# Side-chain edits in a minibinder against an ISPpu13 transposase Orf3 family protein

The target was ISPpu13, a transposase Orf3 family protein from Parasutterella excrementihominis.

Target sequence: MERSQRERLTEELTLVLLYLTSFTEKQCPNVRMAWKTHDWTALDDLAEDGFMVPPHNRKNYTRYLTDEGVEKAKELLEQIGPSLGFKKEDWGD

Starting binder sequence: SSAIEEFFKRLIKAAKSFRKERDKLVDENEDLDDDELREKAHEELVDPLQKAVQAALEELLDDLDDD

Modelled complex:
Amino acid sequence: MERSQRERLTEELTLVLLYLTSFTEKQCPNVRMAWKTHDWTALDDLAEDGFMVPPHNRKNYTRYLTDEGVEKAKELLEQIGPSLGFKKEDWGD
Amino acid sequence: SSAIEEFFKRLIKAAKSFRKERDKLVDENEDLDDDELREKAHEELVDPLQKAVQAALEELLDDLDDD
Repeated sequence: MERSQRERLTEELTLVLLYLTSFTEKQCPNVRMAWKTHDWTALDDLAEDGFMVPPHNRKNYTRYLTDEGVEKAKELLEQIGPSLGFKKEDWGD
Repeated sequence: SSAIEEFFKRLIKAAKSFRKERDKLVDENEDLDDDELREKAHEELVDPLQKAVQAALEELLDDLDDD
């Protein structure tokens, strides 16, 4: 089943939300963690596309962003953020 | 332009405010371990933000589909 334009947009906006609220912990500074959102389809799509690590337990609150997911989120923010008057500092970099 | 650009503008501003509040919460609770801080941040900051953002996102997507 192919994903609709709505589903692809939802995936991308969900990824941006995850990244913008993401965090690292001092013991694992290279691991980008995020709190899961409420749209299970979007989360499944992110894992399928390699932007998020598939969870072992879907009820766990946290997820792990892959390097590809972080890079994709930054690319999306760079495409639109500067035209809205934002800089890289505004999205947590 | 459009509703998507306004959504992004609001999201980036809300996330920036969220990160400031998260940093403040960490500073004010230095006696909590990482698991305790994570749960506190989720309850006080993350869950309310994500619920508001999800509702706004669904309304945006519904408006776009009506075309």

All structures and effects on binding described here were computed rather than measured, and they may be mistaken.

## The two binder helices

Relative to the starting design, which served as the first reference, the candidate with R22H and A41F was predicted to bind worse. On the binder's first helix, R22 had donated a hydrogen bond to the backbone of target S22, whereas histidine found no lasting partner. On the second, phenylalanine rested against target W35, which alanine had only grazed. This added contact did not yield a net gain.

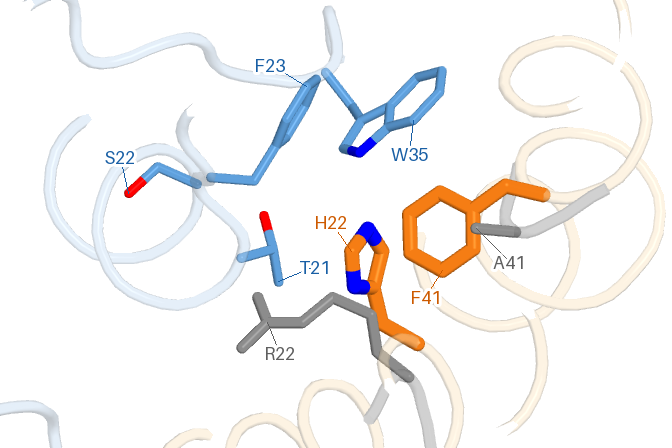
The binder edits R22H and A41F near target S22, F23 and W35, with old side chains in gray, new ones in orange and target residues in blue. These views use one predicted model apiece and draw its polar contacts as dashes; the text follows the consensus of the predictions, so the two can differ.

For L11F with I12V, the predicted result was poorer binding. Phenylalanine kept target L20 and reached V16, but the shorter valine held only target F86, giving up L77 and D90. Binder E5, F8 and K9 also lost contacts, which suggested that redistributing bulk had unsettled the first helix.

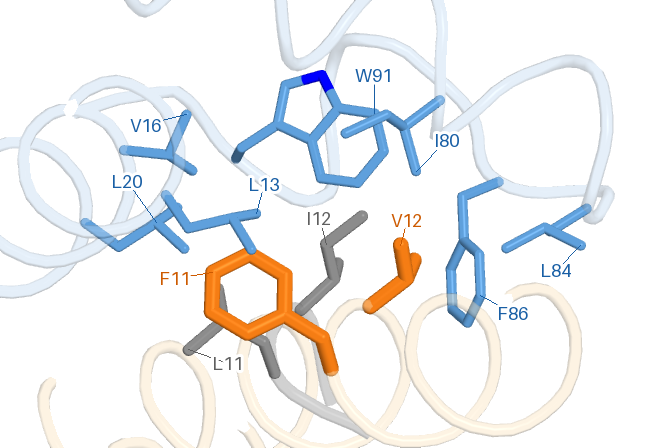
L11F and I12V in the binder, with target V16, L20 and F86 among their surroundings.

E5A and F7R made the binder much less potent in the prediction. Alanine scarcely reached target L84, and arginine abandoned the contact F7 had made with target L13. Binder L11 and I12 lost hydrophobic partners too. A charged side chain was plausibly a poor substitute for a ring lying against leucine, although the shortening at position 5 may have contributed.

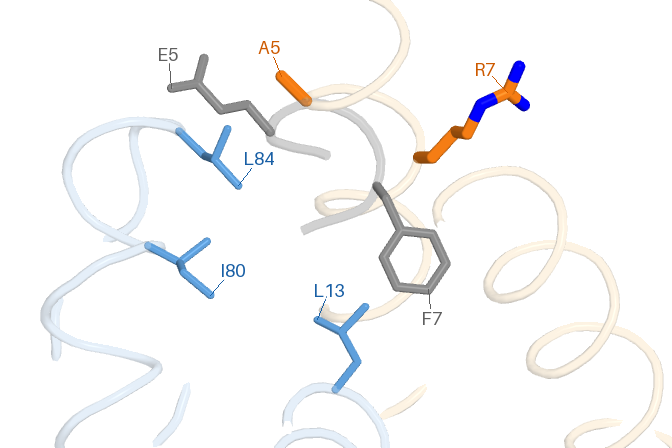
The binder edits E5A and F7R beside target L13, I80 and L84.

In the K13R and Q54T candidate, the computed association was about as strong as in the reference. Arginine lay against target F86 as lysine had, and binder position 54 merely exchanged a glancing contact with target D39 for one with H38. Neither edit was retained.

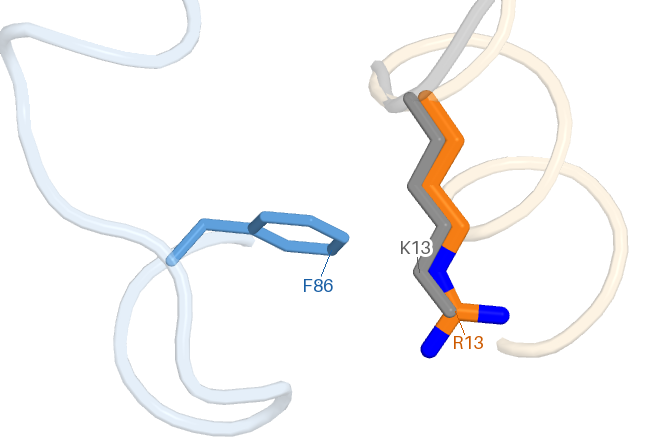
The binder edit K13R next to target F86.

Compared with the reference, F7N with Q50M was expected to bind worse. Asparagine still touched target L13, but offered a small polar group in place of a broad nonpolar ring. Methionine surrendered the glutamine's hydrogen bond to the backbone of target W35, kept T37 and reached L17. Binder L11 meanwhile shifted from target L20 to L17. This pair alone could not assign the loss to either edit.

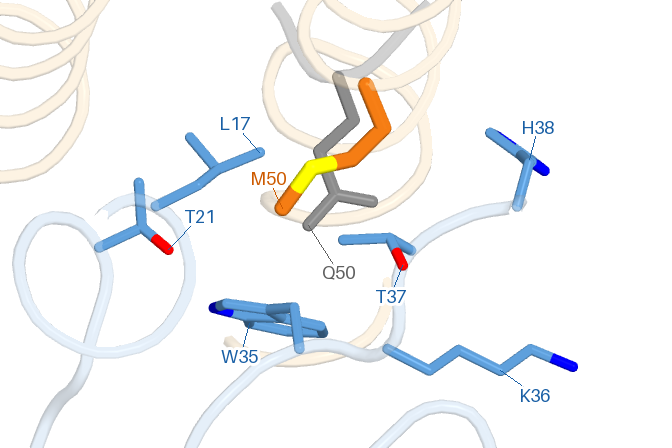
Q50M in the binder, near target L17, W35 and T37.

## The surfaces around target L20 and R6

The prediction for A15P was far poorer binding. Alanine had sat against target L20, and with proline the binder could not be placed reliably on the target. Proline lacks the amide hydrogen needed within a helix, so distortion of the first helix at a close approach to the target was a likely cause.

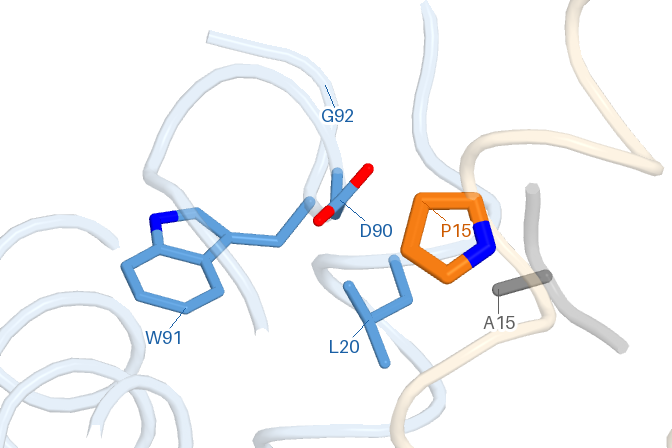
The binder's A15P variant superimposed on the earlier pose, with target L20, D90, W91 and G92.

L11E and L61Q together left the binder far less potent by prediction. Binder L11 had contacted target L20, while L61 had lain against target R6 and L9. The candidate had no trustworthy bound arrangement from which to read new contacts. Placing a carboxylate among the target's leucines was probably costly, though the edit was not tested alone.

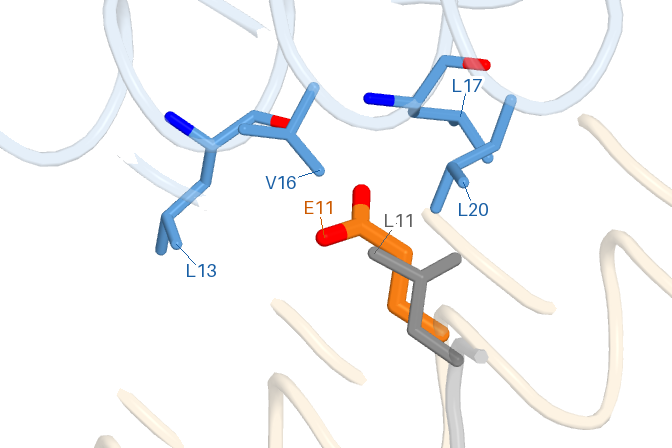
The binder edit L11E among target L13, V16, L17 and L20.

With K13E and D65Q, the modelled interaction was roughly as strong as the reference's. Glutamate preserved the contact with target F86 despite the reversed charge, and glutamine replaced a salt bridge to target R6 with a hydrogen bond. Neither original charge appeared essential, and the reference stood.

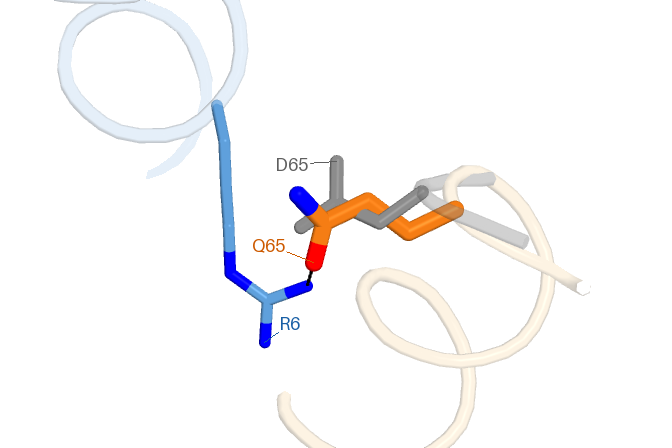
D65Q in the binder, beside target R6.

## The hydrophobic face from target L17 to L84

Against the reference, Q50M alone was predicted to bind better. Glutamine had hydrogen-bonded to the backbone of target W35 and touched T37; methionine lay against L17, W35 and T37, and binder L11 also gained target L17. A flexible nonpolar chain evidently suited this site better than the amide did. The result also implicated F7N in the earlier paired loss. This candidate became the reference.

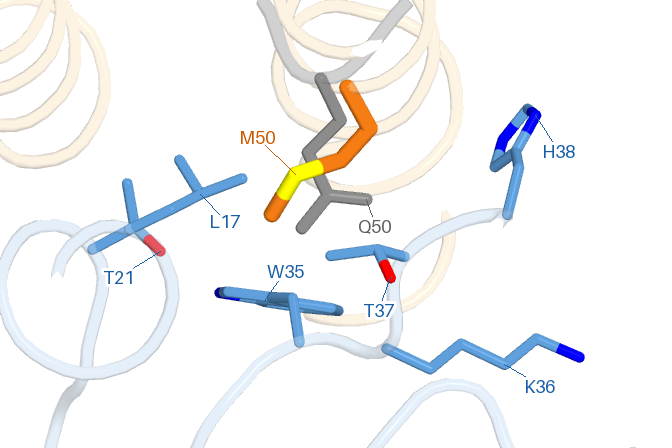
The binder edit Q50M amid target L17, T21, W35 and T37.

For E5W with L11M, the calculation indicated poorer binding. Tryptophan kept target L84 but lost I80, and methionine traded target L20 for V16 while retaining L17. On the second helix, binder L57 and L61 lost target L13 and L9, respectively. Hydrophobic character alone thus seemed insufficient to preserve the fit.

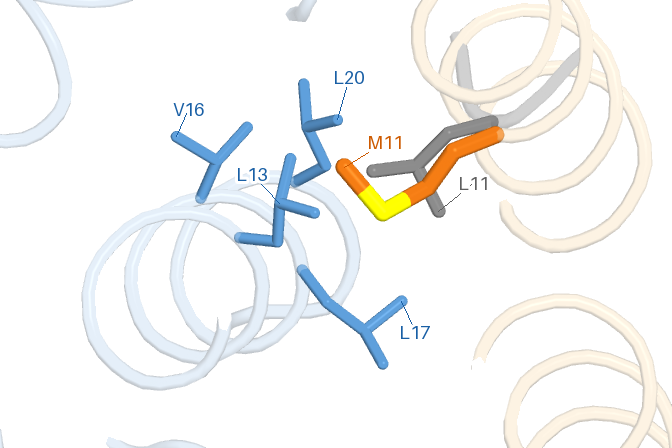
L11M in the binder, with target V16, L17 and L20.

F8M and L60W left the binder's predicted potency essentially unchanged. Methionine retained target V16 and I80 and exchanged L13 for L77, while tryptophan settled against target L13, which L60 had only brushed. The larger residue may have compensated for the departed ring. Binder L11 lost target L20, binder R22 lost its hydrogen bond, and the pair was not carried forward.

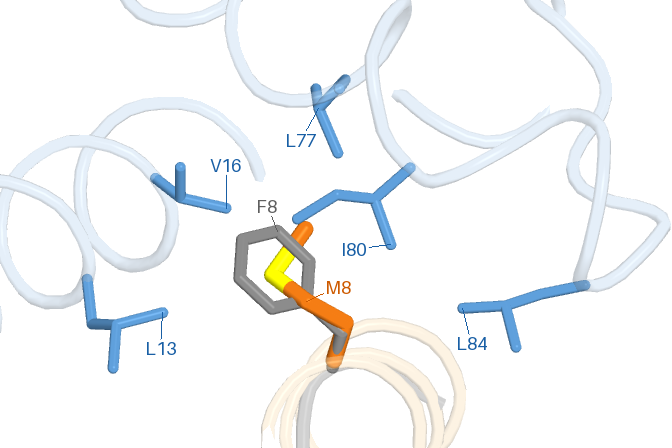
The binder edit F8M among target L13, V16, L77 and I80.

In the Q54K and L61E candidate, binding was computed to be about as strong as in the reference, which was kept. Binder position 54 remained marginal. Glutamate largely withdrew from target R6, L9 and T10, and binder D62 lost its salt bridge to R6, although binder L11 and M50 gained contacts. This end of the interface appeared forgiving, making L11E the likelier culprit in its pairing with L61Q.

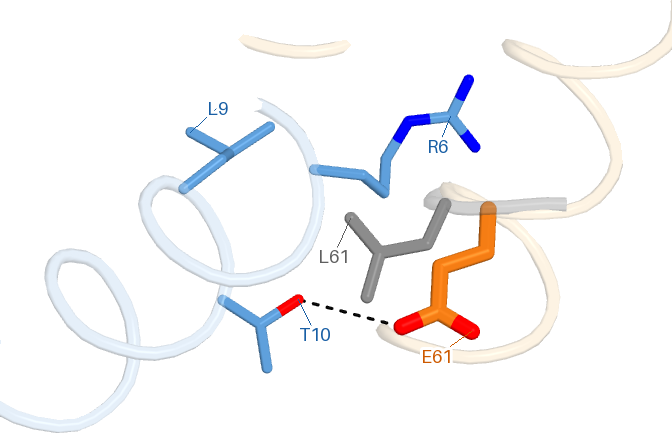
L61E in the binder, near target R6, L9 and T10.

Relative to the reference, A15E with H42D was expected to bind far worse. Binder A15 had adjoined target L20, and H42 had rested against the rings of target W35 and Y61. No dependable complex emerged for the candidate. Both edits put negative charge against largely nonpolar surfaces, and either could have been responsible.

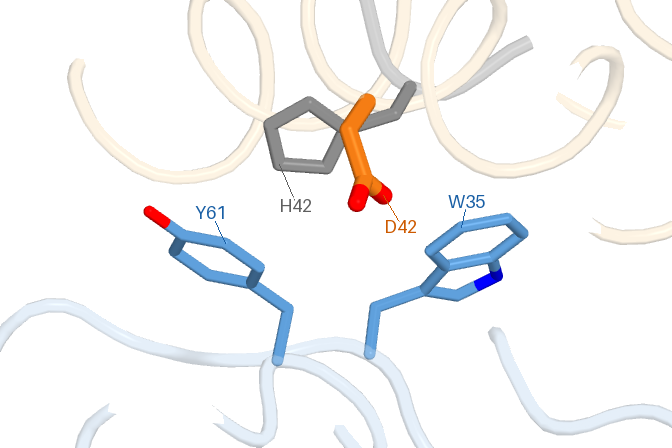
The binder edit H42D beside target W35 and Y61.

The predicted outcome of E5W with K13L was little change in binding, and neither was adopted. This time tryptophan kept target I80 and L84 and added S83, while leucine took over the contact with target F86. Since tryptophan could be accommodated here, suspicion for the earlier E5W and L11M result fell mainly on L11M.

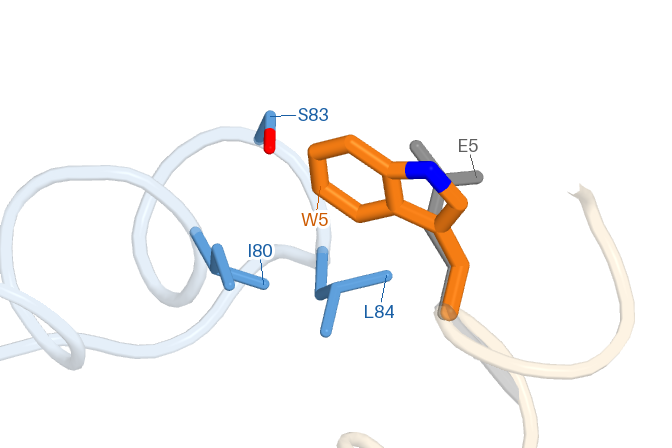
E5W in the binder, with target I80, S83 and L84.

## The neighbourhood of target T21 and W35

K13R and L49F made the binder more potent in the prediction. Arginine maintained the contact with target F86, phenylalanine lay against target T21 where leucine had hardly reached, and binder K9 gained target L84. Because K13R had made little difference alongside Q54T, better filling of the space beside T21 was the more probable explanation, although L49F was never isolated. Both edits entered the reference.

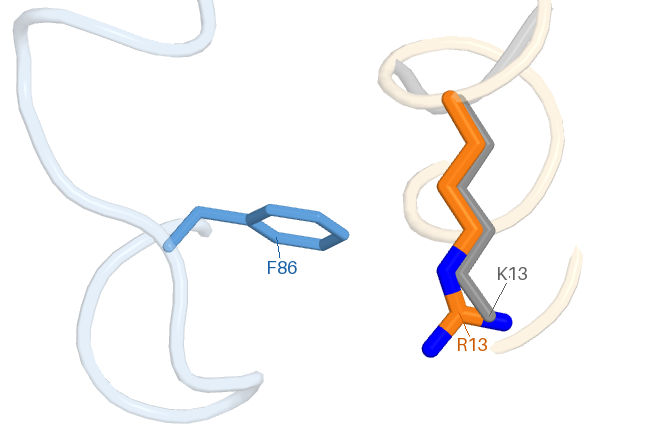
The binder edit K13R alongside target F86.

With A15I and R19A, the modelled interaction was much weaker than the reference's. Arginine had hydrogen-bonded to the backbones of target L20 and D90 and lain against W91, all of which alanine forfeited. Isoleucine added target T21 to L20, but binder F7, K9 and L11 lost contacts. The missing arginine anchor, crowding at position 15, or both could have displaced the helix.

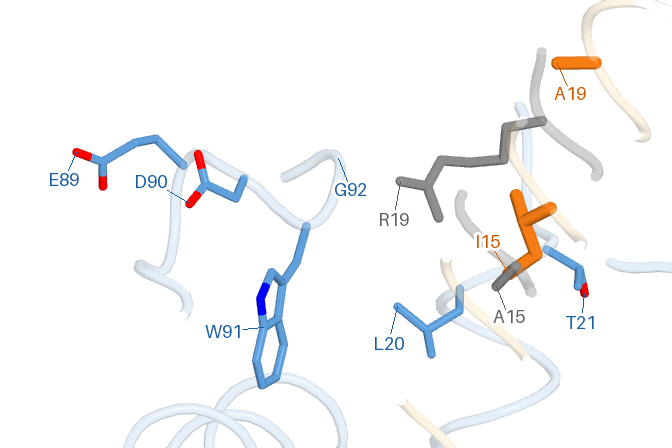
A15I and R19A in the binder, near target L20, T21, D90 and W91.

Compared with the reference, R22L with L57F was predicted to bind far worse. Leucine gave up the hydrogen bond to target S22 and only skimmed W35. Phenylalanine extended from target L13 to T14 and L17, yet binder R19 lost target W91 and binder H42 lost target W35. The ring may have wedged the surfaces apart, but the contacts did not clearly account for so large a decline.

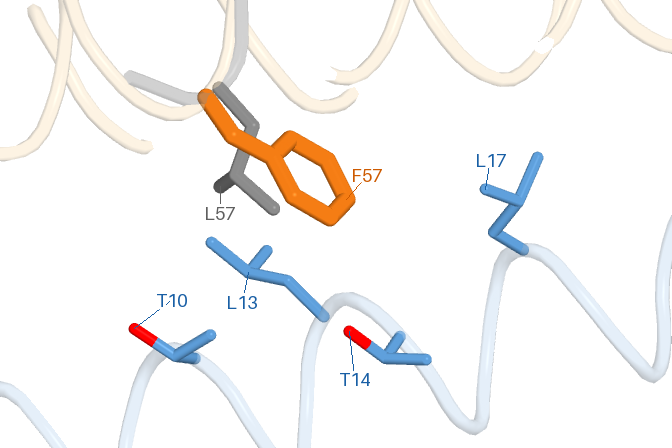
The binder edit L57F among target T10, L13, T14 and L17.

For F8Q with K51N, the prediction was far poorer binding. Binder F8 had nestled among target L13, V16 and I80, and K51 had touched target H38; the edited binder found no convincing placement. Given that methionine had been tolerated at position 8, a polar amide in this hydrophobic site was the more plausible cause.

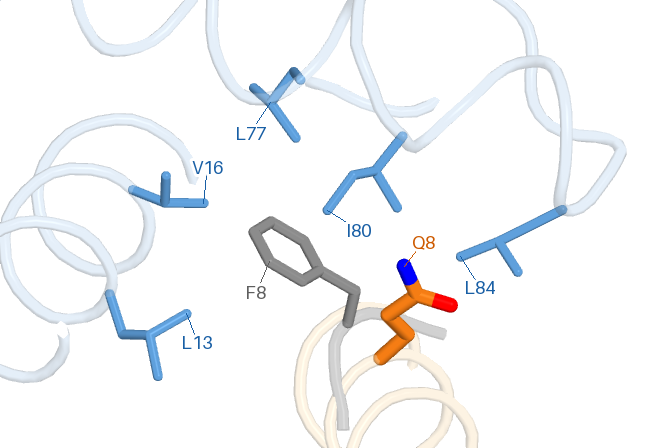
The binder's F8Q variant overlaid on the earlier pose, with target L13, V16 and I80.

R22H and V46A rendered the binder more potent by prediction, and both were kept. Histidine relinquished the hydrogen bond to target S22 but now lay against F23 and W35, while alanine preserved the valine's contact with W35. Binder D34 gained a hydrogen bond to the backbone of target Q27, and binder R38 reached target T62. Histidine had found no such seat when paired with A41F, so less bulk around W35 may have let it settle, though neither edit was examined alone.

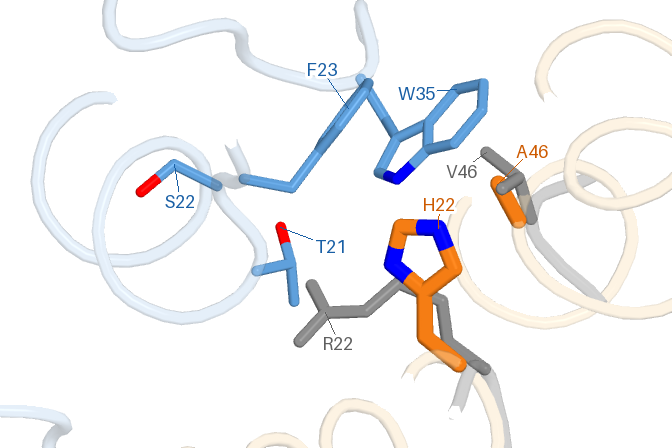
R22H and V46A in the binder, near target S22, F23 and W35.

## Requirements of the target surface

The best design combined K13R, R22H, V46A, L49F and Q50M. It had a confidently modelled interface and was predicted to bind far better than the starting design.

Final binder sequence: SSAIEEFFKRLIRAAKSFRKEHDKLVDENEDLDDDELREKAHEELADPFMKAVQAALEELLDDLDDD

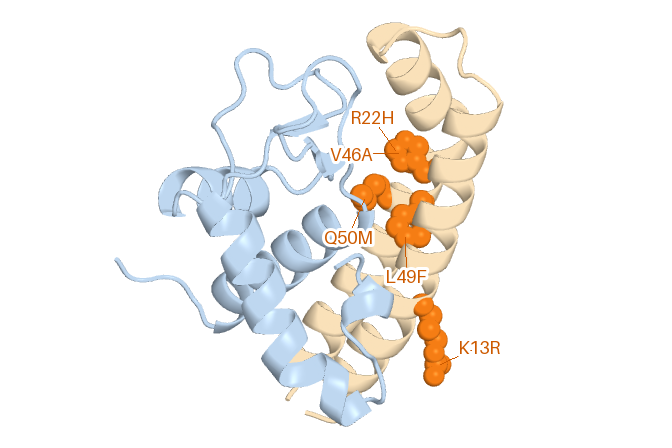
The final complex, with the target in pale blue, the binder in pale orange and side chains that differ from the start as orange spheres.

The predictions favored a closely fitted hydrophobic face on the first helix. Binder F7, F8, L11 and I12 covered target L13, V16, L17, L20, L77, I80 and F86, with a small alanine at position 15 and R19 anchored to the target backbone. On the second helix, the clearest preference was for methionine at position 50, spanning target L17 and W35. Phenylalanine at position 49 beside target T21 was favored in combination, as was histidine at position 22 with alanine at 46, which joined binder H42 around target W35.

Binder positions 13, 54, 61 and 65 appeared permissive, and position 5 could accept tryptophan. The predictions disfavored proline at position 15 and, on the evidence of paired edits, polar or charged replacements at positions 7, 8 and 11, aspartate at 42, removal of R19, and added bulk at 11, 15, 41 or 57. Overall, they favored nonpolar side chains that filled available space without dislodging neighbouring contacts.